# Tuning a nanobody against a bacterial ATP-binding protein

The surface covered by this nanobody was a patch of strands and loops on a bacterial ATP-binding protein. The strands offered mostly hydrophobic side chains, and around them lay the start of the protein chain, a glycine-rich loop and an acidic turn. All complexes described here were modeled, and every binding outcome is a prediction drawn from those models, not a measurement.

Target sequence: MQQGESLTLEFKSDAKCLPDCDLIAAVVSLANTNGGSLILGVEGSGEVTGLHRKHQSMQGLSAFIANKTTPPVFVEVIGHQLDDCTIAQIIVQKSRQLISTSEDLLQHRRFVVA

Starting nanobody: EVQLVESGGGLVQPGGSLRLSCAASGGNFRRLYIGWFRQAPGKEREFVAAIYVAISATAYADSVKGRFTISADNSKNTAYLQMNSLKPEDTAVYYCAKMYGDEPEDWGQGTLVTVSS

Modelled complex:
Amino acid sequence: MQQGESLTLEFKSDAKCLPDCDLIAAVVSLANTNGGSLILGVEGSGEVTGLHRKHQSMQGLSAFIANKTTPPVFVEVIGHQLDDCTIAQIIVQKSRQLISTSEDLLQHRRFVVA
Amino acid sequence: EVQLVESGGGLVQPGGSLRLSCAASGGNFRRLYIGWFRQAPGKEREFVAAIYVAISATAYADSVKGRFTISADNSKNTAYLQMNSLKPEDTAVYYCAKMYGDEPEDWGQGTLVTVSS
Repeated sequence: MQQGESLTLEFKSDAKCLPDCDLIAAVVSLANTNGGSLILGVEGSGEVTGLHRKHQSMQGLSAFIANKTTPPVFVEVIGHQLDDCTIAQIIVQKSRQLISTSEDLLQHRRFVVA
Repeated sequence: EVQLVESGGGLVQPGGSLRLSCAASGGNFRRLYIGWFRQAPGKEREFVAAIYVAISATAYADSVKGRFTISADNSKNTAYLQMNSLKPEDTAVYYCAKMYGDEPEDWGQGTLVTVSS
């Protein structure tokens, strides 16, 4: 059964500081399918738990995502203030090219260097 | 704890418009993630549109993009599905549901939309 509703809106908790690799994986997944929005700081229930303090500034997040994707994915990041919490909406366009993470290249280099 | 009641279904000619309502009671409407689904006779339930009310973030099935618009009115604790340019293939029972991630919960009783010439 196809549940197409999840293809364009994805929620990710940031209560425990979402790891960078999980953030990049979610962006890559959206870019390689239908595009959409990644909503960071919101639980699957819709409950607002907010961004972790490490992620309170959205400055540089778009550049970070572009640097961690191959070819680079350029996203729009919108901050929303809700009840003294901040959440982020990351708008990801569908890519015509298959996107991979630069983490695969970094892990390969670690094996070679180590 | 949150109850959703659909209304607004009816009979309409092809090319016509209808506005469905999904009225919420209980809980915090601004924190709801609400989806509309439909089930045509002999077919499986399919996703139509969704809204995360707090920021008006929306999603649409490809089959309805450009024709349907989902919205929310916080003062009335109600989400709306505006359906324009209706086609016979839009005939279905429409359900709204509270979403938990990708999973719909707490289905309403549904409202029938019939598009017939």

Residues are numbered sequentially along each chain, not by an antibody scheme. In the starting complex, the nanobody's CDR1 lay against target L9, F11 and V48 and reached D83. CDR2 covered much of the hydrophobic patch, and CDR3 met the glycine-rich loop at target G44 and S45. Each candidate carried swaps in the nanobody and was compared with the parent, the best design up to that point.

## 1. G101Y

With G101Y in CDR3, predicted binding was unchanged. The glycine had made a backbone-to-backbone hydrogen bond with target G44. Tyrosine kept that bond and also rested against target F11 and G44. There was evidently room for a ring, but the extra contact brought no clear benefit, and the starting design remained the parent.

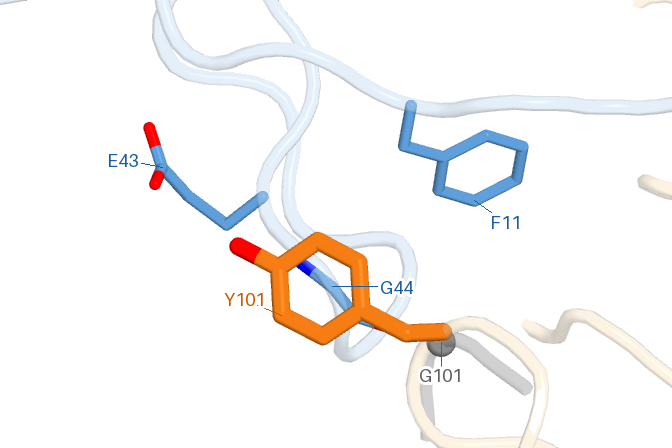
G101Y near target F11, E43 and G44, with the old residue in gray, the new one in orange and the target's residues in blue. Dashes in these pictures mark polar contacts in a single prediction; the text follows the consensus of the predictions, so the two can differ.

## 2. Y52F+M99A

The predicted effect of Y52F+M99A was negative. In CDR2, Y52 had lain against target F11, V42 and G46 while hydrogen bonding to the G46 backbone. Phenylalanine, which lacks the hydroxyl, kept F11 and V42 but lost G46. In CDR3, M99 had only grazed target G44 and S45, and alanine made no lasting contact.

The nanobody also shifted: its R31 salt bridge moved from target D83 to D84, and its Y100 reached target G46. The missing hydroxyl was a plausible cause of the decline, although M99A may have contributed. Neither swap was kept.

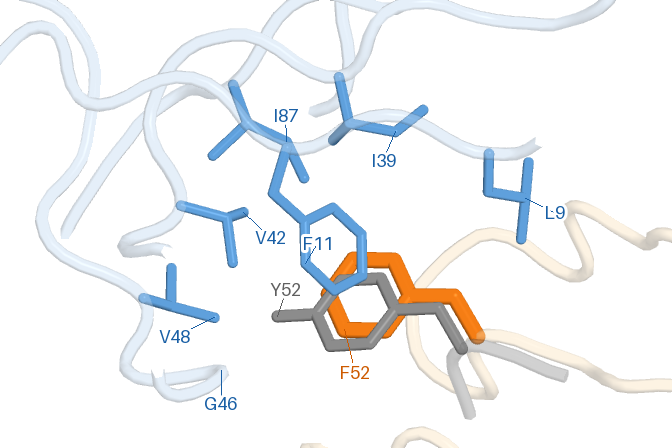
Y52F among target L9, F11, I39, V42, G46, V48 and I87.

## 3. R31N+Y33L

The CDR1 pair R31N+Y33L was predicted to improve binding. R31 had touched target V48 and formed a salt bridge with D83, whereas the shorter, neutral asparagine sat against target G46. Leucine at 33 kept the tyrosine's contact with target F11 and traded L9 for L7. Elsewhere, nanobody A54 left target L82, and nanobody G101 lost its hydrogen bond to target G44.

Smaller side chains may have let CDR1 settle more comfortably, but the contacts alone did not explain the gain, and neither swap could be credited separately. Both were carried into the new parent.

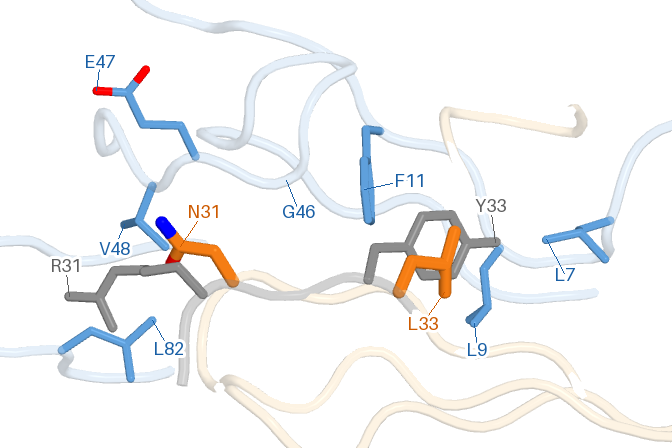
R31N and Y33L beside target L7, L9, F11, G46, E47, V48 and L82.

## 4. G101Y

On the new parent, G101Y left predicted binding about the same. Here the glycine only brushed target L7 and G44. Tyrosine pressed against target F11 and G44 and restored the backbone hydrogen bond to G44, which suggested that this bond counted for little. The swap was not kept.

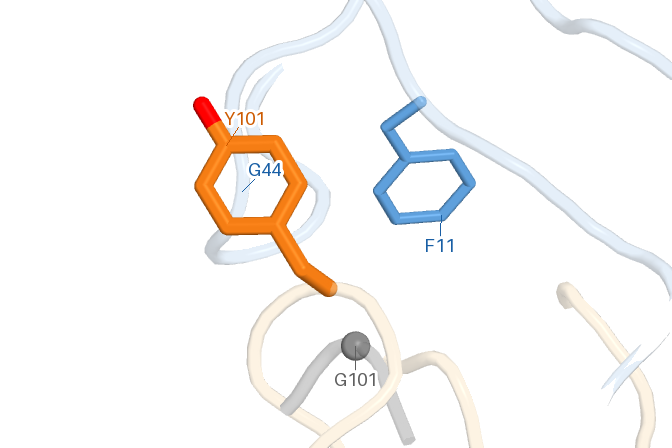
G101Y next to target F11 and G44.

## 5. Y100H

Y100H, in CDR3, had a neutral predicted effect. Tyrosine had covered target G44 and S45, while the smaller histidine ring covered only G44. Glycine leaves its backbone open to a flat ring, and either ring appeared adequate. The parent stayed as it was.

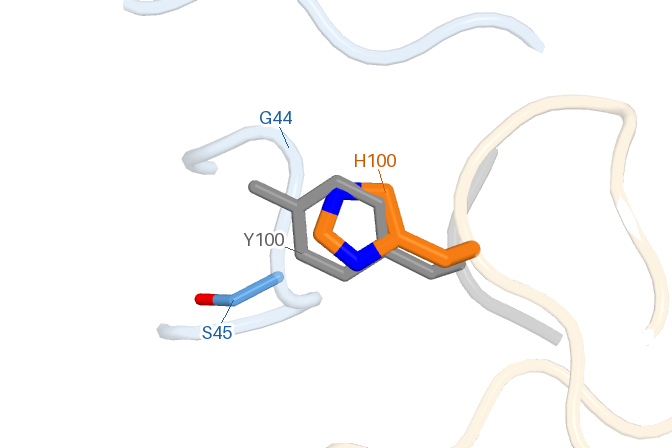
Y100H at target G44 and S45.

## 6. L33E+Y52H

Predicted binding was sharply reduced by L33E+Y52H. In the parent, L33 touched target L7 and F11, and Y52 lay among target F11, I39, V42 and G46, hydrogen bonded to the last. The candidate had no reliable modeled placement, so its contacts could not be read. Glutamate would have put a charge against hydrophobic side chains, and histidine would have had less reach than tyrosine. Either could have been responsible, and both were discarded.

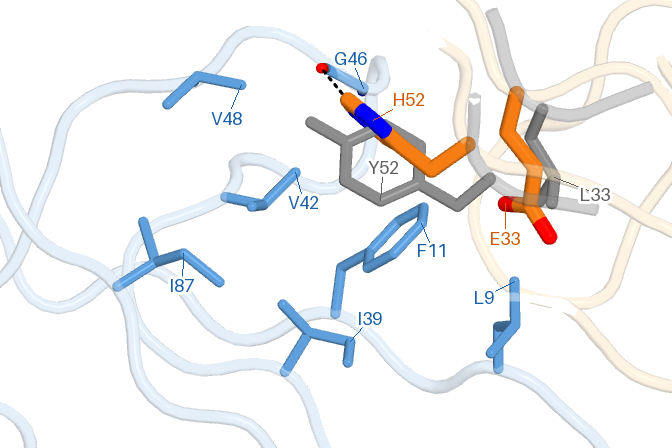
Y52H and L33E with target L9, F11, I39, V42, G46, V48 and I87.

## 7. I55V+D102E

I55V+D102E was predicted to impair binding. I55, in CDR2, had nestled among target I39, H80, L82, I87 and Q89. Valine, one carbon smaller, no longer reached I39 or Q89. In CDR3, D102 had sat near the like charge of target E10, and glutamate touched target L7 instead. Poorer filling at 55 seemed the likelier cause, but the pair did not isolate it. The parent was retained.

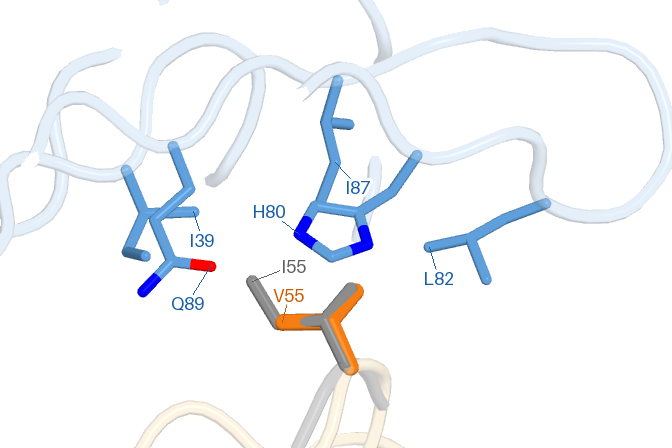
I55V against target I39, H80, L82, I87 and Q89.

## 8. N31R+Y100K

For N31R+Y100K, the predicted effect was negative. Arginine gave up the asparagine's contact with target G46 and recovered both V48 and the D83 salt bridge. Lysine at 100 scarcely met target G44, where tyrosine had covered G44 and S45. In CDR2, A54 regained target L82, but I55 lost it, and Y52 no longer lay against target G46.

The restored salt bridge was therefore not enough. The cost may have come from losing the ring at 100, from disturbing CDR2, or from both, and neither swap went forward.

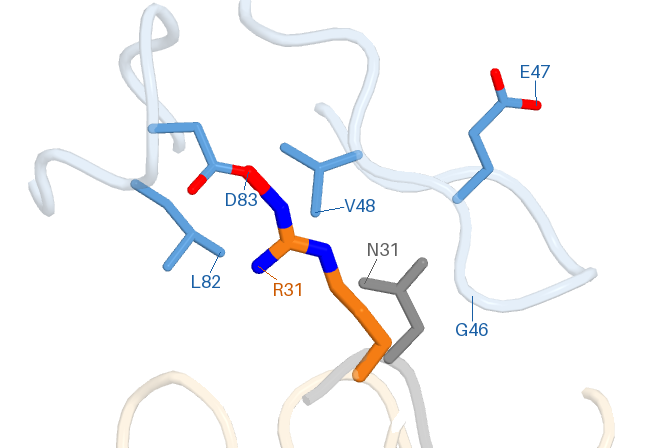
N31R near target G46, E47, V48, L82 and D83.

## 9. T58E

T58E made no appreciable difference to predicted binding. Threonine and glutamate alike only skimmed target L9, so this CDR2 position probably lay far enough toward the edge to tolerate a charge. The parent kept its threonine.

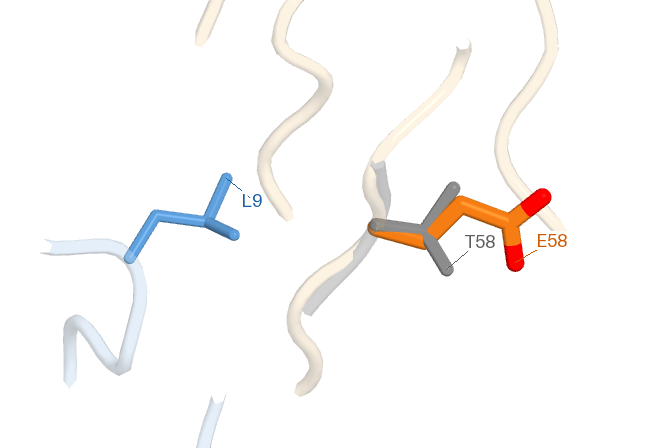
T58E beside target L9.

## 10. A57W

With A57W in CDR2, predicted binding was improved. Alanine had made only glancing contact with target L9, I39 and Q89. Tryptophan laid its broad ring against target L7 and L9, two leucines well suited to a large nonpolar partner.

The nanobody shifted as well. Its R30 gained contact with target V48 and a salt bridge to D84, and its N31 reached target E47. Meanwhile its L33 left target F11, and its Y52 and I55 both left target I39. The gain belonged to this single swap, though it could have arisen from the ring's own contacts or from the new seating. This candidate became the parent.

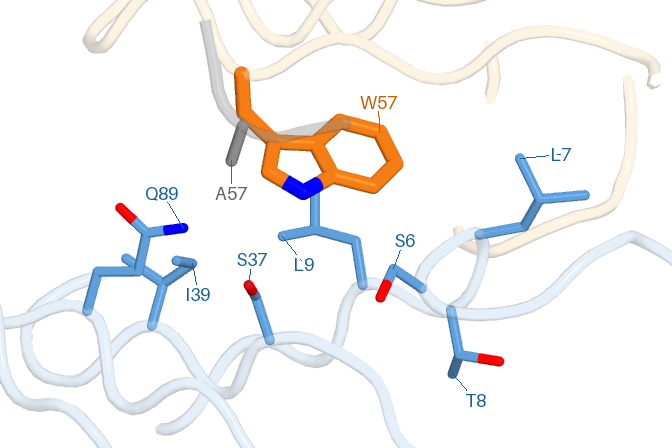
A57W with target S6, L7, T8, L9, S37, I39 and Q89.

## 11. I55L

I55L had a strongly negative predicted effect. Leucine kept the isoleucine's contacts with target H80 and I87 and even added L82, while nanobody L33 regained target F11. However, nanobody R30 lost target V48 and its D84 salt bridge, and nanobody N31 lost a hydrogen bond to the V48 backbone. Leucine matches isoleucine in size but branches farther from the backbone, and that shape may have nudged CDR1 out of place. Isoleucine was retained.

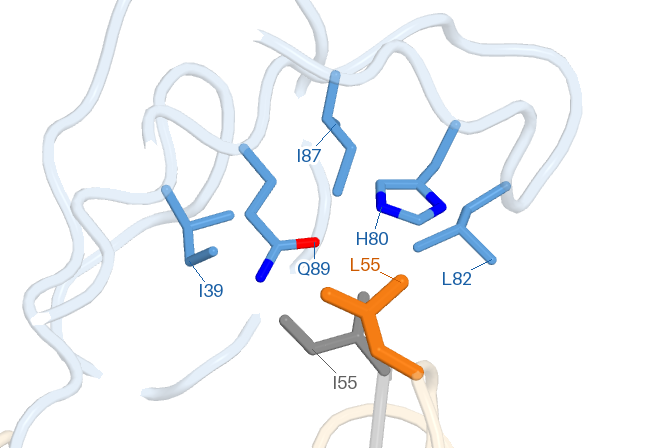
I55L among target I39, H80, L82, I87 and Q89.

## 12. G101Y

Predicted binding held steady when G101Y was made in the tryptophan-bearing parent. Glycine had no persistent target contact, whereas tyrosine touched target L9, E10 and F11. Its neighbor Y100 lost target S45. Once more, added contact at 101 brought no evident advantage, and the swap was left out.

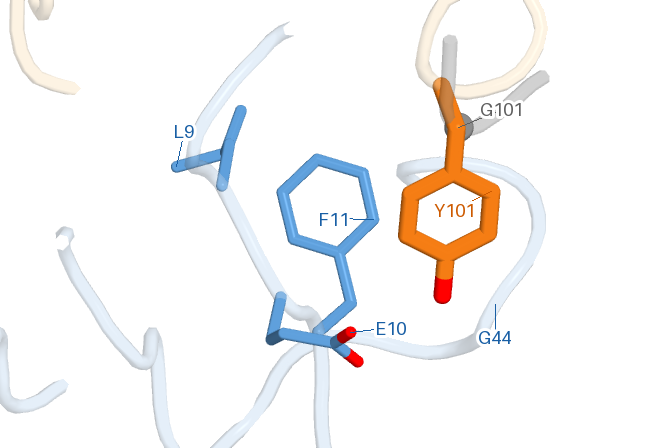
G101Y near target L9, E10, F11 and G44.

## 13. Y52L+Y100D

Y52L+Y100D was predicted to impair binding severely. The parent's Y52 touched target L9, F11, V42 and G46 and hydrogen bonded to the G46 backbone, while its Y100 covered target G44 and S45. No dependable complex emerged for the candidate. Leucine offered neither a ring nor a hydroxyl, and aspartate replaced another ring with a small charged group. Their separate costs were unknown, and both were dropped.

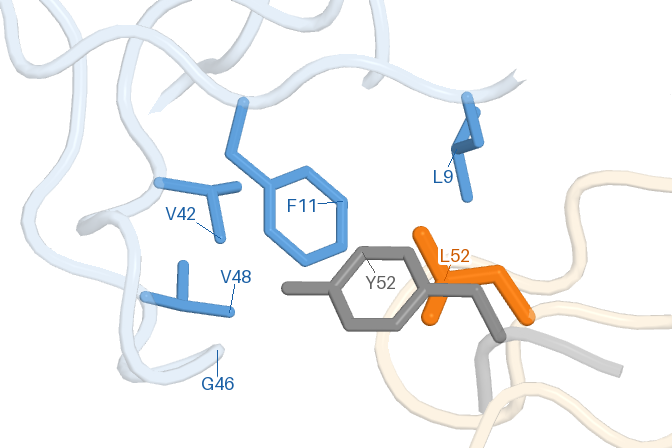
Y52L with target L9, F11, V42, G46 and V48.

## 14. Y52Q

Y52Q alone greatly reduced predicted binding. With the tyrosine's hydrophobic contacts and its bond to target G46 at stake, the model could not place the glutamine variant with any certainty. Glutamine can donate hydrogen bonds, so polarity alone was evidently insufficient. The site probably needed a rigid ring that both covered nonpolar surface and held a donor in position. The parent kept Y52.

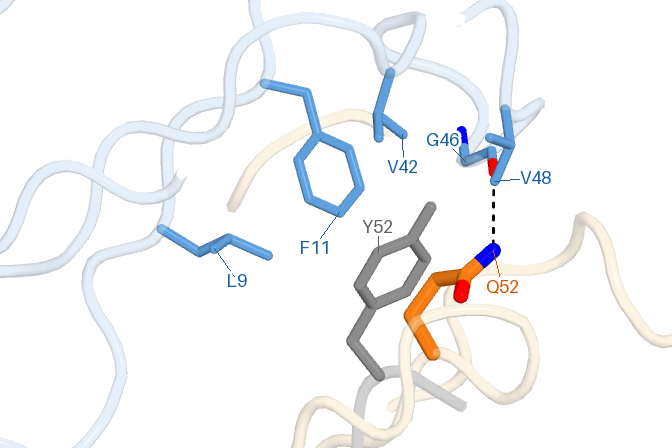
Y52Q beside target L9, F11, V42, G46 and V48.

## 15. Y52H+I55V

The predicted effect of Y52H+I55V was strongly negative. The pair shortened both Y52, which reached the target G46 backbone, and I55, which rested on target H80 and I87. Again there was no trustworthy arrangement to inspect. The outcome fitted the other replacements at these positions without dividing the cost between them, and the parent stood.

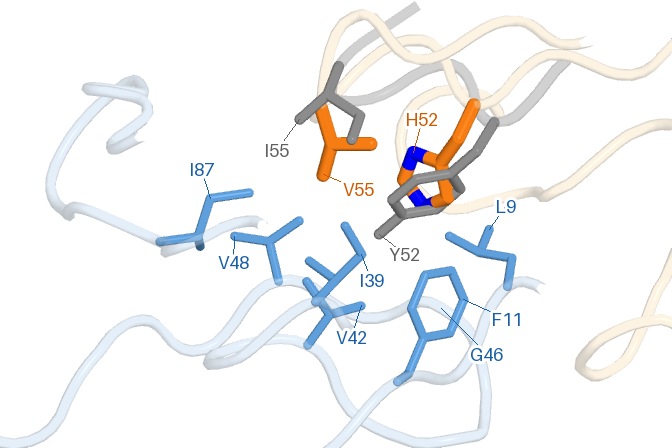
Y52H and I55V among target L9, F11, I39, V42, G46, V48 and I87.

## 16. R30Y

Predicted binding fell steeply with R30Y in CDR1. Arginine had lain along target V48 and L82 and formed a salt bridge with D84. Tyrosine kept only L82. Arginine probably suited this spot because its long stem could cover hydrophobic residues while its charged tip reached the acidic turn. The swap was rejected.

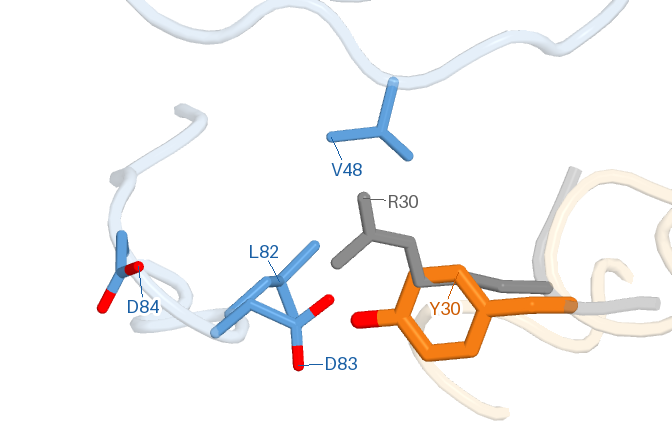
R30Y near target V48, L82, D83 and D84.

## The final design

The best design overall was candidate 10, carrying R31N+Y33L+A57W. Its predicted binding was greatly improved over the start, and its interface was modeled with confidence.

Final nanobody: EVQLVESGGGLVQPGGSLRLSCAASGGNFRNLLIGWFRQAPGKEREFVAAIYVAISWTAYADSVKGRFTISADNSKNTAYLQMNSLKPEDTAVYYCAKMYGDEPEDWGQGTLVTVSS

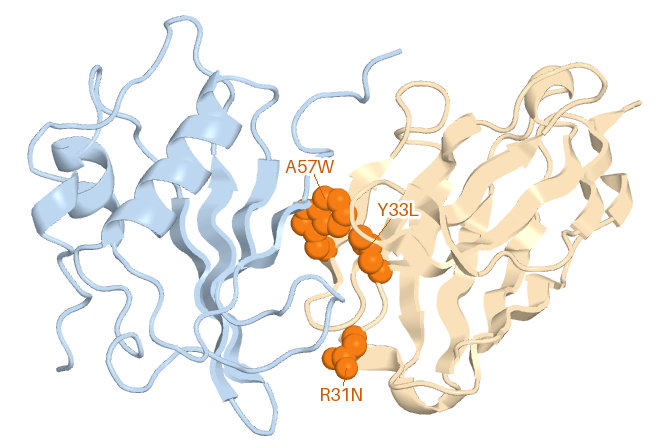
The whole final complex, with the target in pale blue, the nanobody in pale orange and the side chains that differ from the start as orange spheres.

## What this target wants from a binder

The predictions favored an interface carried by CDR2 and braced by CDR1. In CDR2, they favored tyrosine at 52, with its ring against target L9, F11 and V42 and its hydroxyl bonded to the G46 backbone. They also favored isoleucine at 55, against target H80 and I87, and a large aromatic, tryptophan, at 57 over target L7 and L9.

In CDR1, the final arrangement called for arginine at 30, paired with target D84. Asparagine at 31, bonded to the target V48 backbone, and leucine at 33, on target L9, were favored as a pair. Nanobody position 100 accepted either tyrosine or histidine over target G44, while the swaps at 58 and 101 offered no predicted gain.

The predictions argued against replacing Y52, altering the shape of I55 even conservatively, or trading R30 for an aromatic. Charged residues at 33 or 100 also looked unpromising, though they appeared only alongside other swaps. Extra contacts were not enough by themselves: the favored design filled the hydrophobic patch while keeping its polar links to target G46, V48 and D84.